Q: The target is a thioredoxin family protein: MSNKTQNTEIGVIIISGSCCIPGMAPFDEQAKRVVEQAVSETDVKVQVKVIPASTAYFGAIPKDVMAKIITEFNQSGRMPLPAVLINGKVVSYGVPKVEDVKTALLQTLDTKEIKEDAK

The starting design is an antibody Fv: VH: EVQLVESGAEVKKPGASVKVSCKASGYTSTDDATHWVRQAPGQRLEWMGWIRFDNGDTKYSQKFQDRVTITRDTSASTAYMELSSLRSEDTAIYYCARLHISDEPDEDSGVAKVDLYWGQGTLVTVSS VL: QSALTQPASVSGSPGQSITISCTGTSSNIGGLNYVSWFQQHPGKAPKLMLYDVSRRSSGVSSRFSGSKSGNTASLTISGLQAEDEADYYCSSGGPDNPFVFGGGTKLTVL

Co-folded model of the target and the binder:
Amino acid sequence: MSNKTQNTEIGVIIISGSCCIPGMAPFDEQAKRVVEQAVSETDVKVQVKVIPASTAYFGAIPKDVMAKIITEFNQSGRMPLPAVLINGKVVSYGVPKVEDVKTALLQTLDTKEIKEDAK
Amino acid sequence: EVQLVESGAEVKKPGASVKVSCKASGYTSTDDATHWVRQAPGQRLEWMGWIRFDNGDTKYSQKFQDRVTITRDTSASTAYMELSSLRSEDTAIYYCARLHISDEPDEDSGVAKVDLYWGQGTLVTVSS
Amino acid sequence: QSALTQPASVSGSPGQSITISCTGTSSNIGGLNYVSWFQQHPGKAPKLMLYDVSRRSSGVSSRFSGSKSGNTASLTISGLQAEDEADYYCSSGGPDNPFVFGGGTKLTVL
């Protein structure tokens, strides 16, 4: 992703816990594979970025998502990670189901179709 | 690559307000947050707050939340920090810093690298 | 709100290794790995050197390394060079404040 004009593609963010919790890297890979499968099955163009969970404290994710992650950690001592976001909206806390990702991708695409119909 | 340019130095009287701007040029991302950090002479760095460019979400330090407002103009790639009810202890250099998360993952970790790009600092002097 | 404690100054000779400590509590340094280190030369903006305890920001020399044990984080600079003379700040993040800065350590290279 090189500039804002390329953001017409759907953005997928995977928030990785591998910085902070041993053994989390395989779950990052699993989440990435689920996203790839959902993309393949819907033929929706996406840009995927895997970011460290610590960037939540630097303001890299929406405030409501950050609050949920922090609340779950404070209540259970566990991070709800990896977390998957599509265009800033959360799809899962933990490795998603393929169908949930597909639904989110198609819902984002439907928003584009509504704009096209209104023209 | 990314360059942050802040507005020029300001001299203010106690009780006034100041609004510092921070314009980004070069590569930027709407997901990146802009932070404001100040440093009084000979003192430690003090975080004031951040704003996300994509949705305008803010977070303020408890110390400053009653007096600081952070805004942005996405079309101008510019963030603003306004500090009201100025006192002499608000004399400081005010920095903006923009979070940068790499597009390419680190081959070893598979996770993006994190950087901060900084403005040059804006000296605000509060005196009668 | 919990202050992070750093030594006021450290010094070393070119080629030596030095370590700067940053001590906090179990609720910040002793918790998750949200520790950052910043370098600041006189009259210049800070530069992020390390984040997540030990990860280097882009362009940062491998001479800079980080670790933590208990409630103390450490920045180690090996092969000390004249340009390393600067102020160094640790910071720790949390849900309420992403940057609680230490008081800074002045590094002098003799």

How does it sit?

A: The structures and binding effects described here are all computed, and none has been measured. H: and L: mark the antibody's heavy and light chains, numbered sequentially along each; residues without a prefix are the target's.

CDR-H3 lies along the target strand at K49 to P52, hydrogen bonding through its backbone, while H:D103 forms a salt bridge with K49. H:H35, H:L99, L:P98 and L:F99 gather around the helical residue F58, and L:Y34 rests against C20, S54 and Y57. H:R52 hydrogen bonds to the loop backbone at G59 and A60.

Q: What does H:R52→N/H:T58→P/L:P98→L do?

A: Computed binding goes down sharply, and no reliable pose emerges. Asparagine may be too short to reach the backbone that H:R52 held. H:T58 only grazed K63, while L:P98 lay against Y57 and F58. Any of these swaps could be responsible.

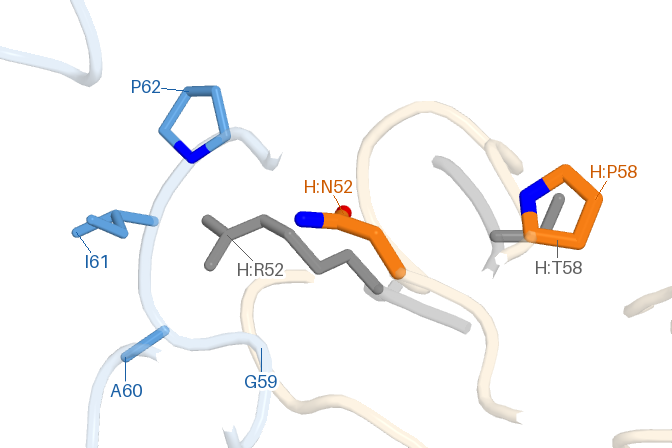
H:R52→N and H:T58→P beside G59 to P62, with old side chains gray, new ones orange and target residues blue. The close-ups each come from a single predicted structure, whose polar contacts are dashed; the text follows the consensus of the predictions, so the two can differ.

Q: And H:S102→E/H:D103→E/L:F99→G?

A: This variant ranks far worse than the start. H:E103 trades the K49 salt bridge for a hydrogen bond to Q47, and H:E102 finds no lasting partner. Glycine at L:99 gives up the ring that touched F58, and the pose shifts. Keeping a negative charge at H:103 does not guarantee keeping its partner.

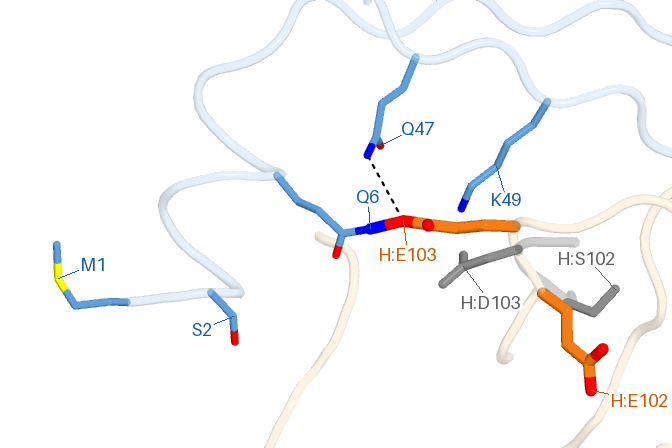
H:D103→E and H:S102→E with Q47 and K49.

Q: How does H:A112→N/L:Y34→L/L:G93→P fare?

A: It ranks better and becomes the best design so far, so these swaps carry forward. In CDR-H3, H:N112 keeps the backbone pairing with V50, adds a side-chain hydrogen bond to that backbone and leans on K49. In CDR-L1, L:L34 lets go of C20 but keeps S54 and Y57. In CDR-L3, L:P93 meets Y57, where glycine had no stable contact. The pose adjusts, and H:D103 also reaches Q47. The added contacts plausibly help, though the credit cannot be divided.

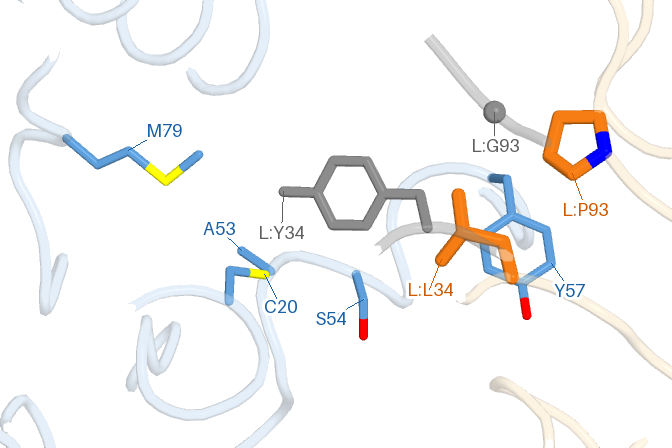
L:Y34→L and L:G93→P near C20, S54 and Y57.

Q: What about H:L99→K/H:N112→Q/L:D52→G?

A: The swaps are predicted to weaken binding greatly, and the pose is uncertain. Lysine puts a charge where H:L99 touched nonpolar F58 and A60, which is likely costly. Glutamine lengthens the amide that reached V50, and glycine removes the CDR-L2 side chain that hydrogen bonded to S54 and Y57.

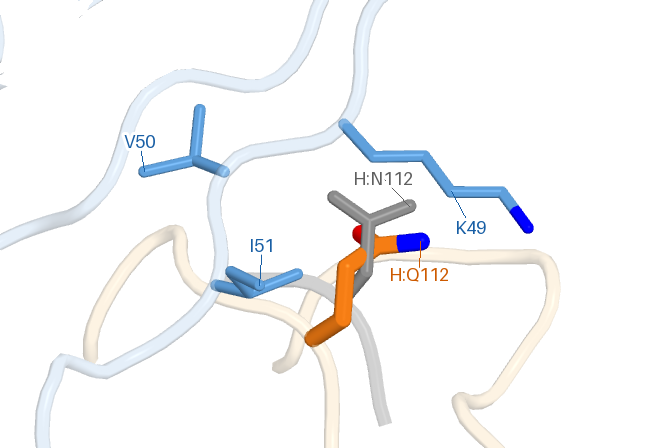
H:N112→Q beside K49, V50 and I51.

Q: What happens with H:G110→L/L:S36→I/L:F99→M?

A: Computed binding stays about level, and the swaps are not kept. H:L110 reaches D28 and E29, and L:I36 reaches F58, from positions that scarcely met the target before. L:M99 retains F58 but loses Y57, and other contacts rearrange. Gains and losses may cancel, and leucine is a poor chemical match for acidic neighbors.

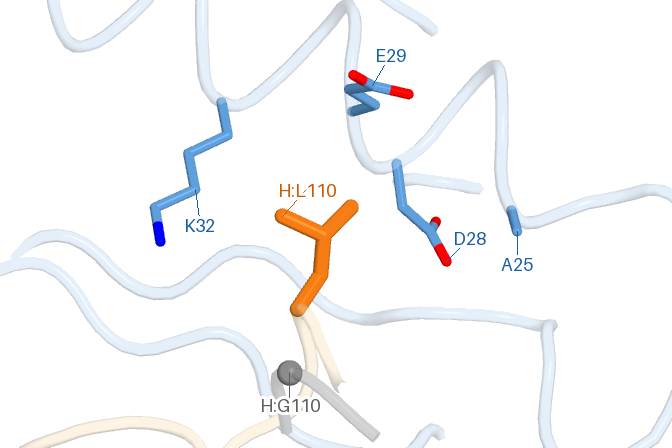
H:G110→L near A25, D28, E29 and K32.

Q: And H:D57→Y/H:D103→S/L:L34→Y?

A: Against the best design so far, it ranks much worse. H:Y57 touches K63 as the aspartate did. H:S103 loses both the K49 salt bridge and the Q47 hydrogen bond, a plausible cause of the drop. Restoring L:Y34 recovers C20, but L:D52 and L:F99 lose contacts with the target's Y57.

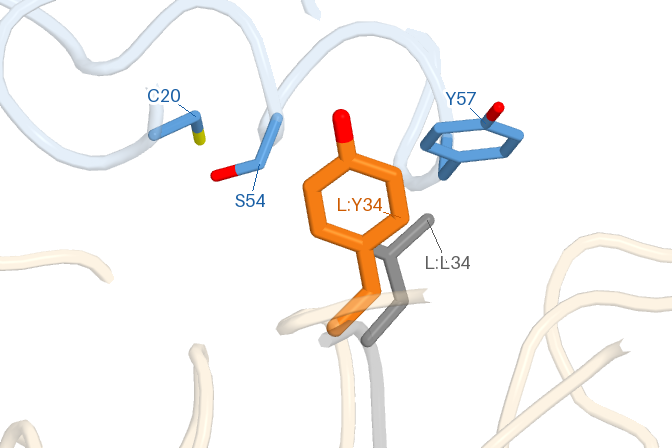
L:L34→Y beside C20, S54 and Y57.

Q: How about H:D57→Y/H:L99→K/L:L34→F?

A: Computed binding goes down a long way, with no dependable pose to inspect. Lysine again replaces the leucine beside F58, H:57 loses its negative charge near K63, and a ring replaces the leucine against S54 and Y57. The charge at H:99 is a suspect, but it never appears alone.

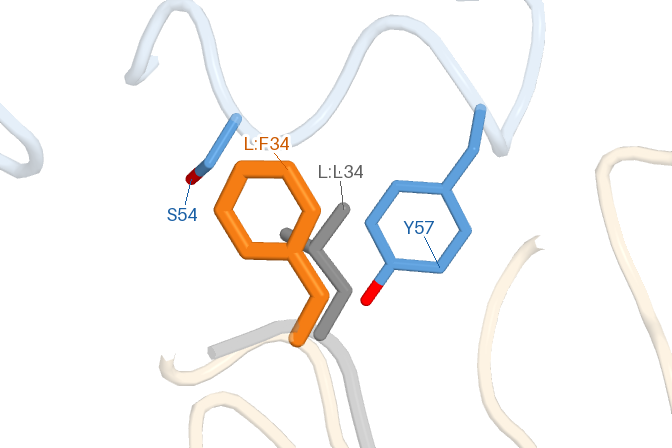
L:L34→F near S54 and Y57, with the variant laid onto the earlier design's pose.

Q: What comes of H:N112→P/H:V114→M/L:L34→F?

A: It ranks far worse, and its placement is unresolved. Proline has neither a backbone NH nor a side-chain amide, so it probably disrupts the pairing H:N112 made with V50. The other swaps add bulk where H:V114 met T55 and F58 and where L:L34 met S54 and Y57.

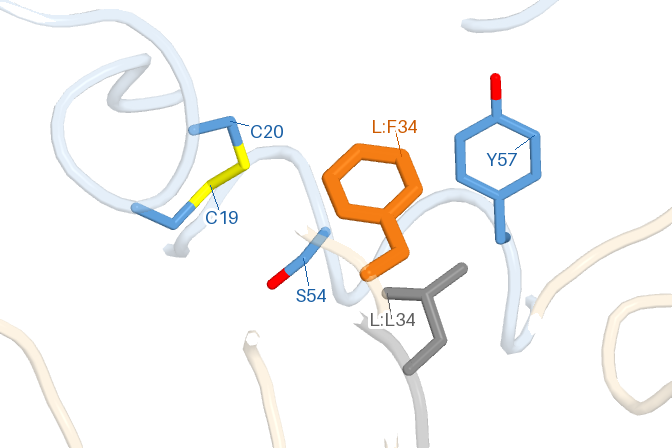
L:L34→F with C19, C20, S54 and Y57.

Q: And H:I101→Q/L:D52→E/L:P98→T?

A: A large weakening of binding is predicted, again without a trustworthy pose. Polar side chains replace H:I101, which lay against K49 and I51, and L:P98, which lay against Y57. Glutamate lengthens the acid that bonded to S54 and Y57. Losing nonpolar contact may be part of the cost.

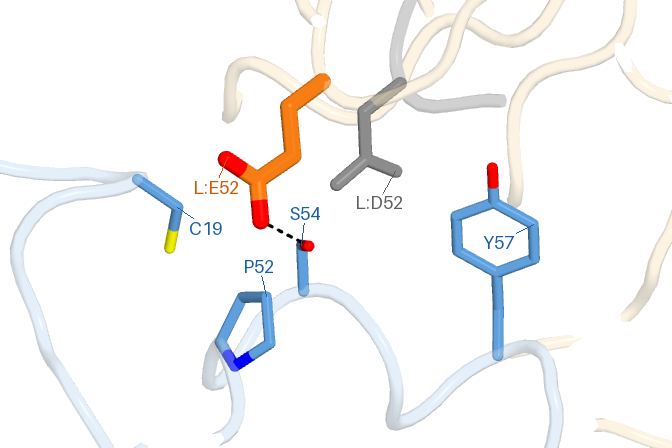
L:D52→E near C19, P52, S54 and Y57.

Q: What does H:R52→L/H:L99→F/H:S102→D do?

A: Computed binding goes down steeply. H:L52 cannot donate arginine's hydrogen bonds to G59 and A60, and only brushes the target. H:F99 keeps F58 but loses A60, while H:D102, like the serine, hardly reaches K49. The pose moves, taking H:V114 and H:L116 off F58. Both replacements of H:R52 come in poorer variants, suggesting that its long polar side chain matters.

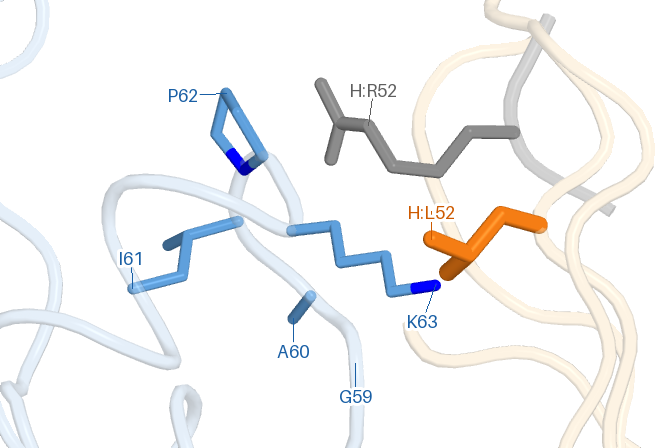
H:R52→L beside G59 to K63.

Q: How does L:L34→F/L:P93→G/L:F99→L compare?

A: It ranks worse. L:F34 touches S54 and Y57 just as leucine did, but L:G93 only skims Y57, and L:L99 keeps F58 alone. As the pose shifts, L:D52 also stops hydrogen bonding to Y57. A looser hold on that tyrosine may explain the decline.

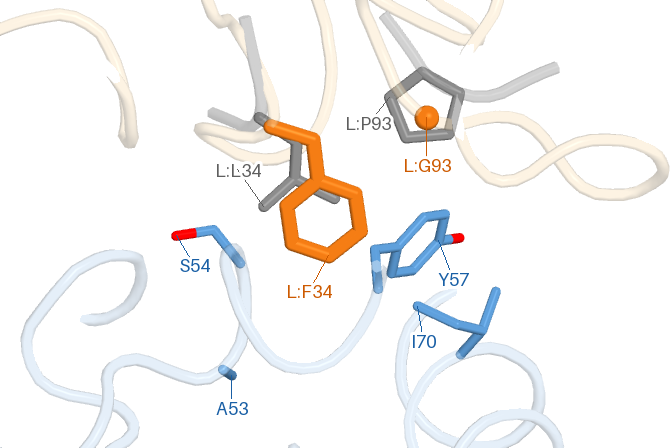
L:L34→F and L:P93→G near A53, S54, Y57 and I70, with the old binder laid onto the new pose.

Q: What about H:I101→V/L:S36→L/L:D52→E?

A: These swaps are predicted to weaken binding. H:V101 preserves isoleucine's contacts with K49 and I51, and L:L36 gains F58. L:E52 still bonds to S54, but loses its hydrogen bonds to Y57 and lies against C19 and P52. The pose shifts and H:D103 releases Q47. The lost polar contacts may outweigh the new packing.

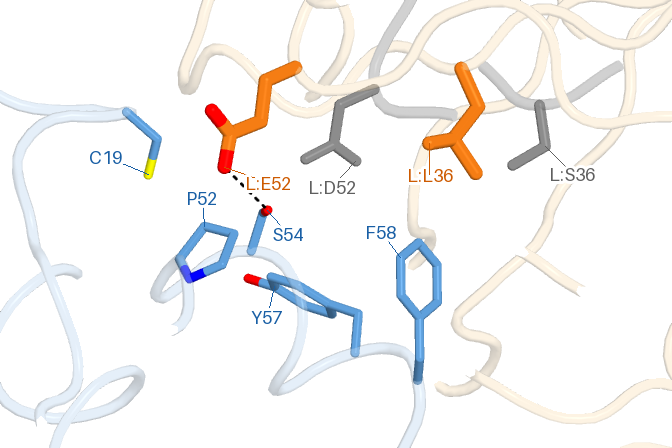
L:D52→E and L:S36→L with C19, P52, S54, Y57 and F58.

Q: And H:I101→V/H:P105→Y/L:G94→T?

A: Computed binding goes up, making this the best design so far and the base for further swaps. H:V101 again keeps its strand contacts, and L:T94 just grazes Y57. Where proline had no lasting contact, H:Y105 hydrogen bonds to the helical K32 and rests on K32 and V50. In the adjusted pose, L:N33 bonds to the C19 backbone and L:R55 to S18. Valine appears in both a poorer and a better variant, so the tyrosine's added reach is a likelier explanation, though it is not isolated.

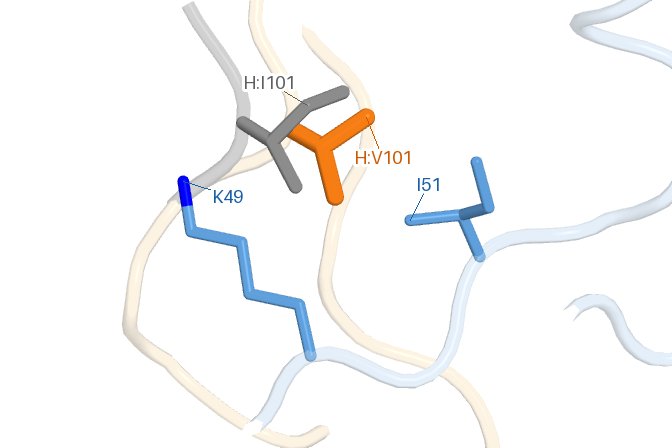
H:I101→V beside K49 and I51.

Q: What happens with H:L99→N/H:N112→M/L:P98→I?

A: The variant ranks much worse. H:N99 keeps F58 but loses T55. H:M112 retains the backbone pairing with V50 without asparagine's additional hydrogen bond, and L:I98 loses proline's hold on Y57 and F58. Elsewhere, the K49 salt bridge goes, as do the bonds from H:V101 to K49 and H:R52 to G59, so the damage seems to spread beyond the swapped positions.

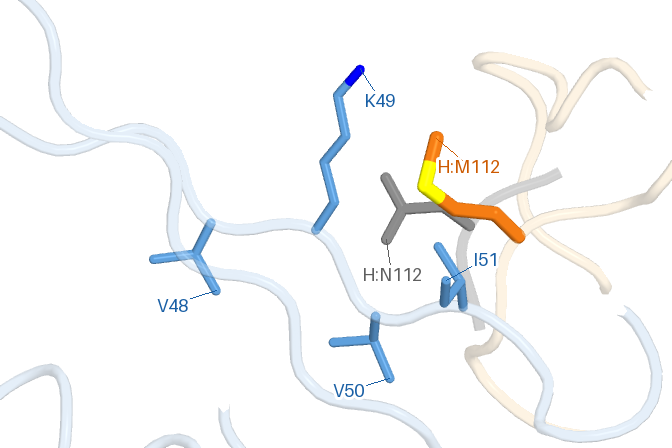
H:N112→M along V48 to I51.

Q: How does H:S102→T/H:D106→S/L:L34→V fare?

A: It is predicted to strengthen binding and becomes the best design so far. H:T102 stays at the fringe of K49, and neither aspartate nor serine at H:106 has a stable target contact, so contacts do not explain any effect of these swaps. L:V34 keeps S54 and Y57 and adds F58. Its compact, branched shape may suit this helix face, but it is not tested alone.

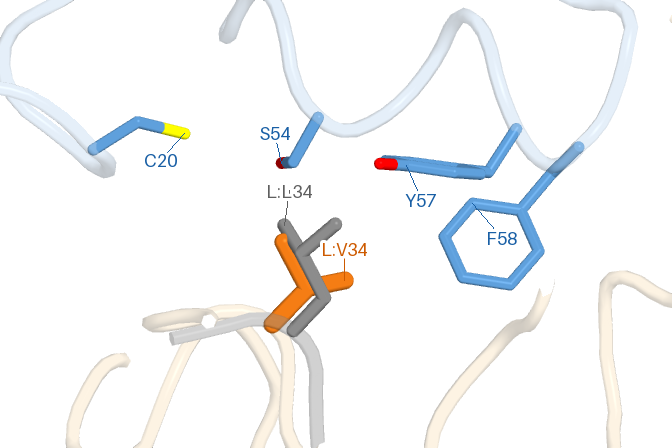
L:L34→V with C20, S54, Y57 and F58.

Q: Which design is best overall?

A: That last variant, which ranks far better than the start and has a confidently predicted interface. Relative to the start, it carries H:I101→V/H:S102→T/H:P105→Y/H:D106→S/H:A112→N/L:Y34→V/L:G93→P/L:G94→T.

Its sequence is: VH: EVQLVESGAEVKKPGASVKVSCKASGYTSTDDATHWVRQAPGQRLEWMGWIRFDNGDTKYSQKFQDRVTITRDTSASTAYMELSSLRSEDTAIYYCARLHVTDEYSEDSGVNKVDLYWGQGTLVTVSS VL: QSALTQPASVSGSPGQSITISCTGTSSNIGGLNVVSWFQQHPGKAPKLMLYDVSRRSSGVSSRFSGSKSGNTASLTISGLQAEDEADYYCSSPTPDNPFVFGGGTKLTVL

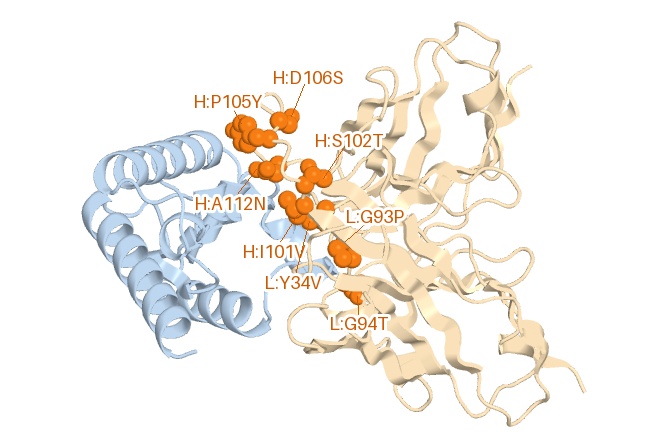
The whole final complex, with the target pale blue, the binder pale orange and side chains that differ from the start as orange spheres.

Q: What does this target want from a binder?

A: The predictions favor nonpolar side chains around Y57 and F58: leucine at H:99, phenylalanine at L:99, prolines at L:93 and L:98, and a compact aliphatic residue at L:34. Along the strand, they favor valine or isoleucine at H:101, aspartate at H:103 for K49 and Q47, and asparagine at H:112 for the V50 backbone. Tyrosine at H:105 extends the interface to K32, arginine at H:52 holds the G59 and A60 backbone, and aspartate at L:52 bonds to S54.

They disfavor charged or polar residues at H:99, proline at H:112, replacing H:R52 or L:P98, lengthening the acids at H:103 and L:52, and returning a ring to L:34. Because the swaps come in groups, each of these preferences is an inference from predicted combinations.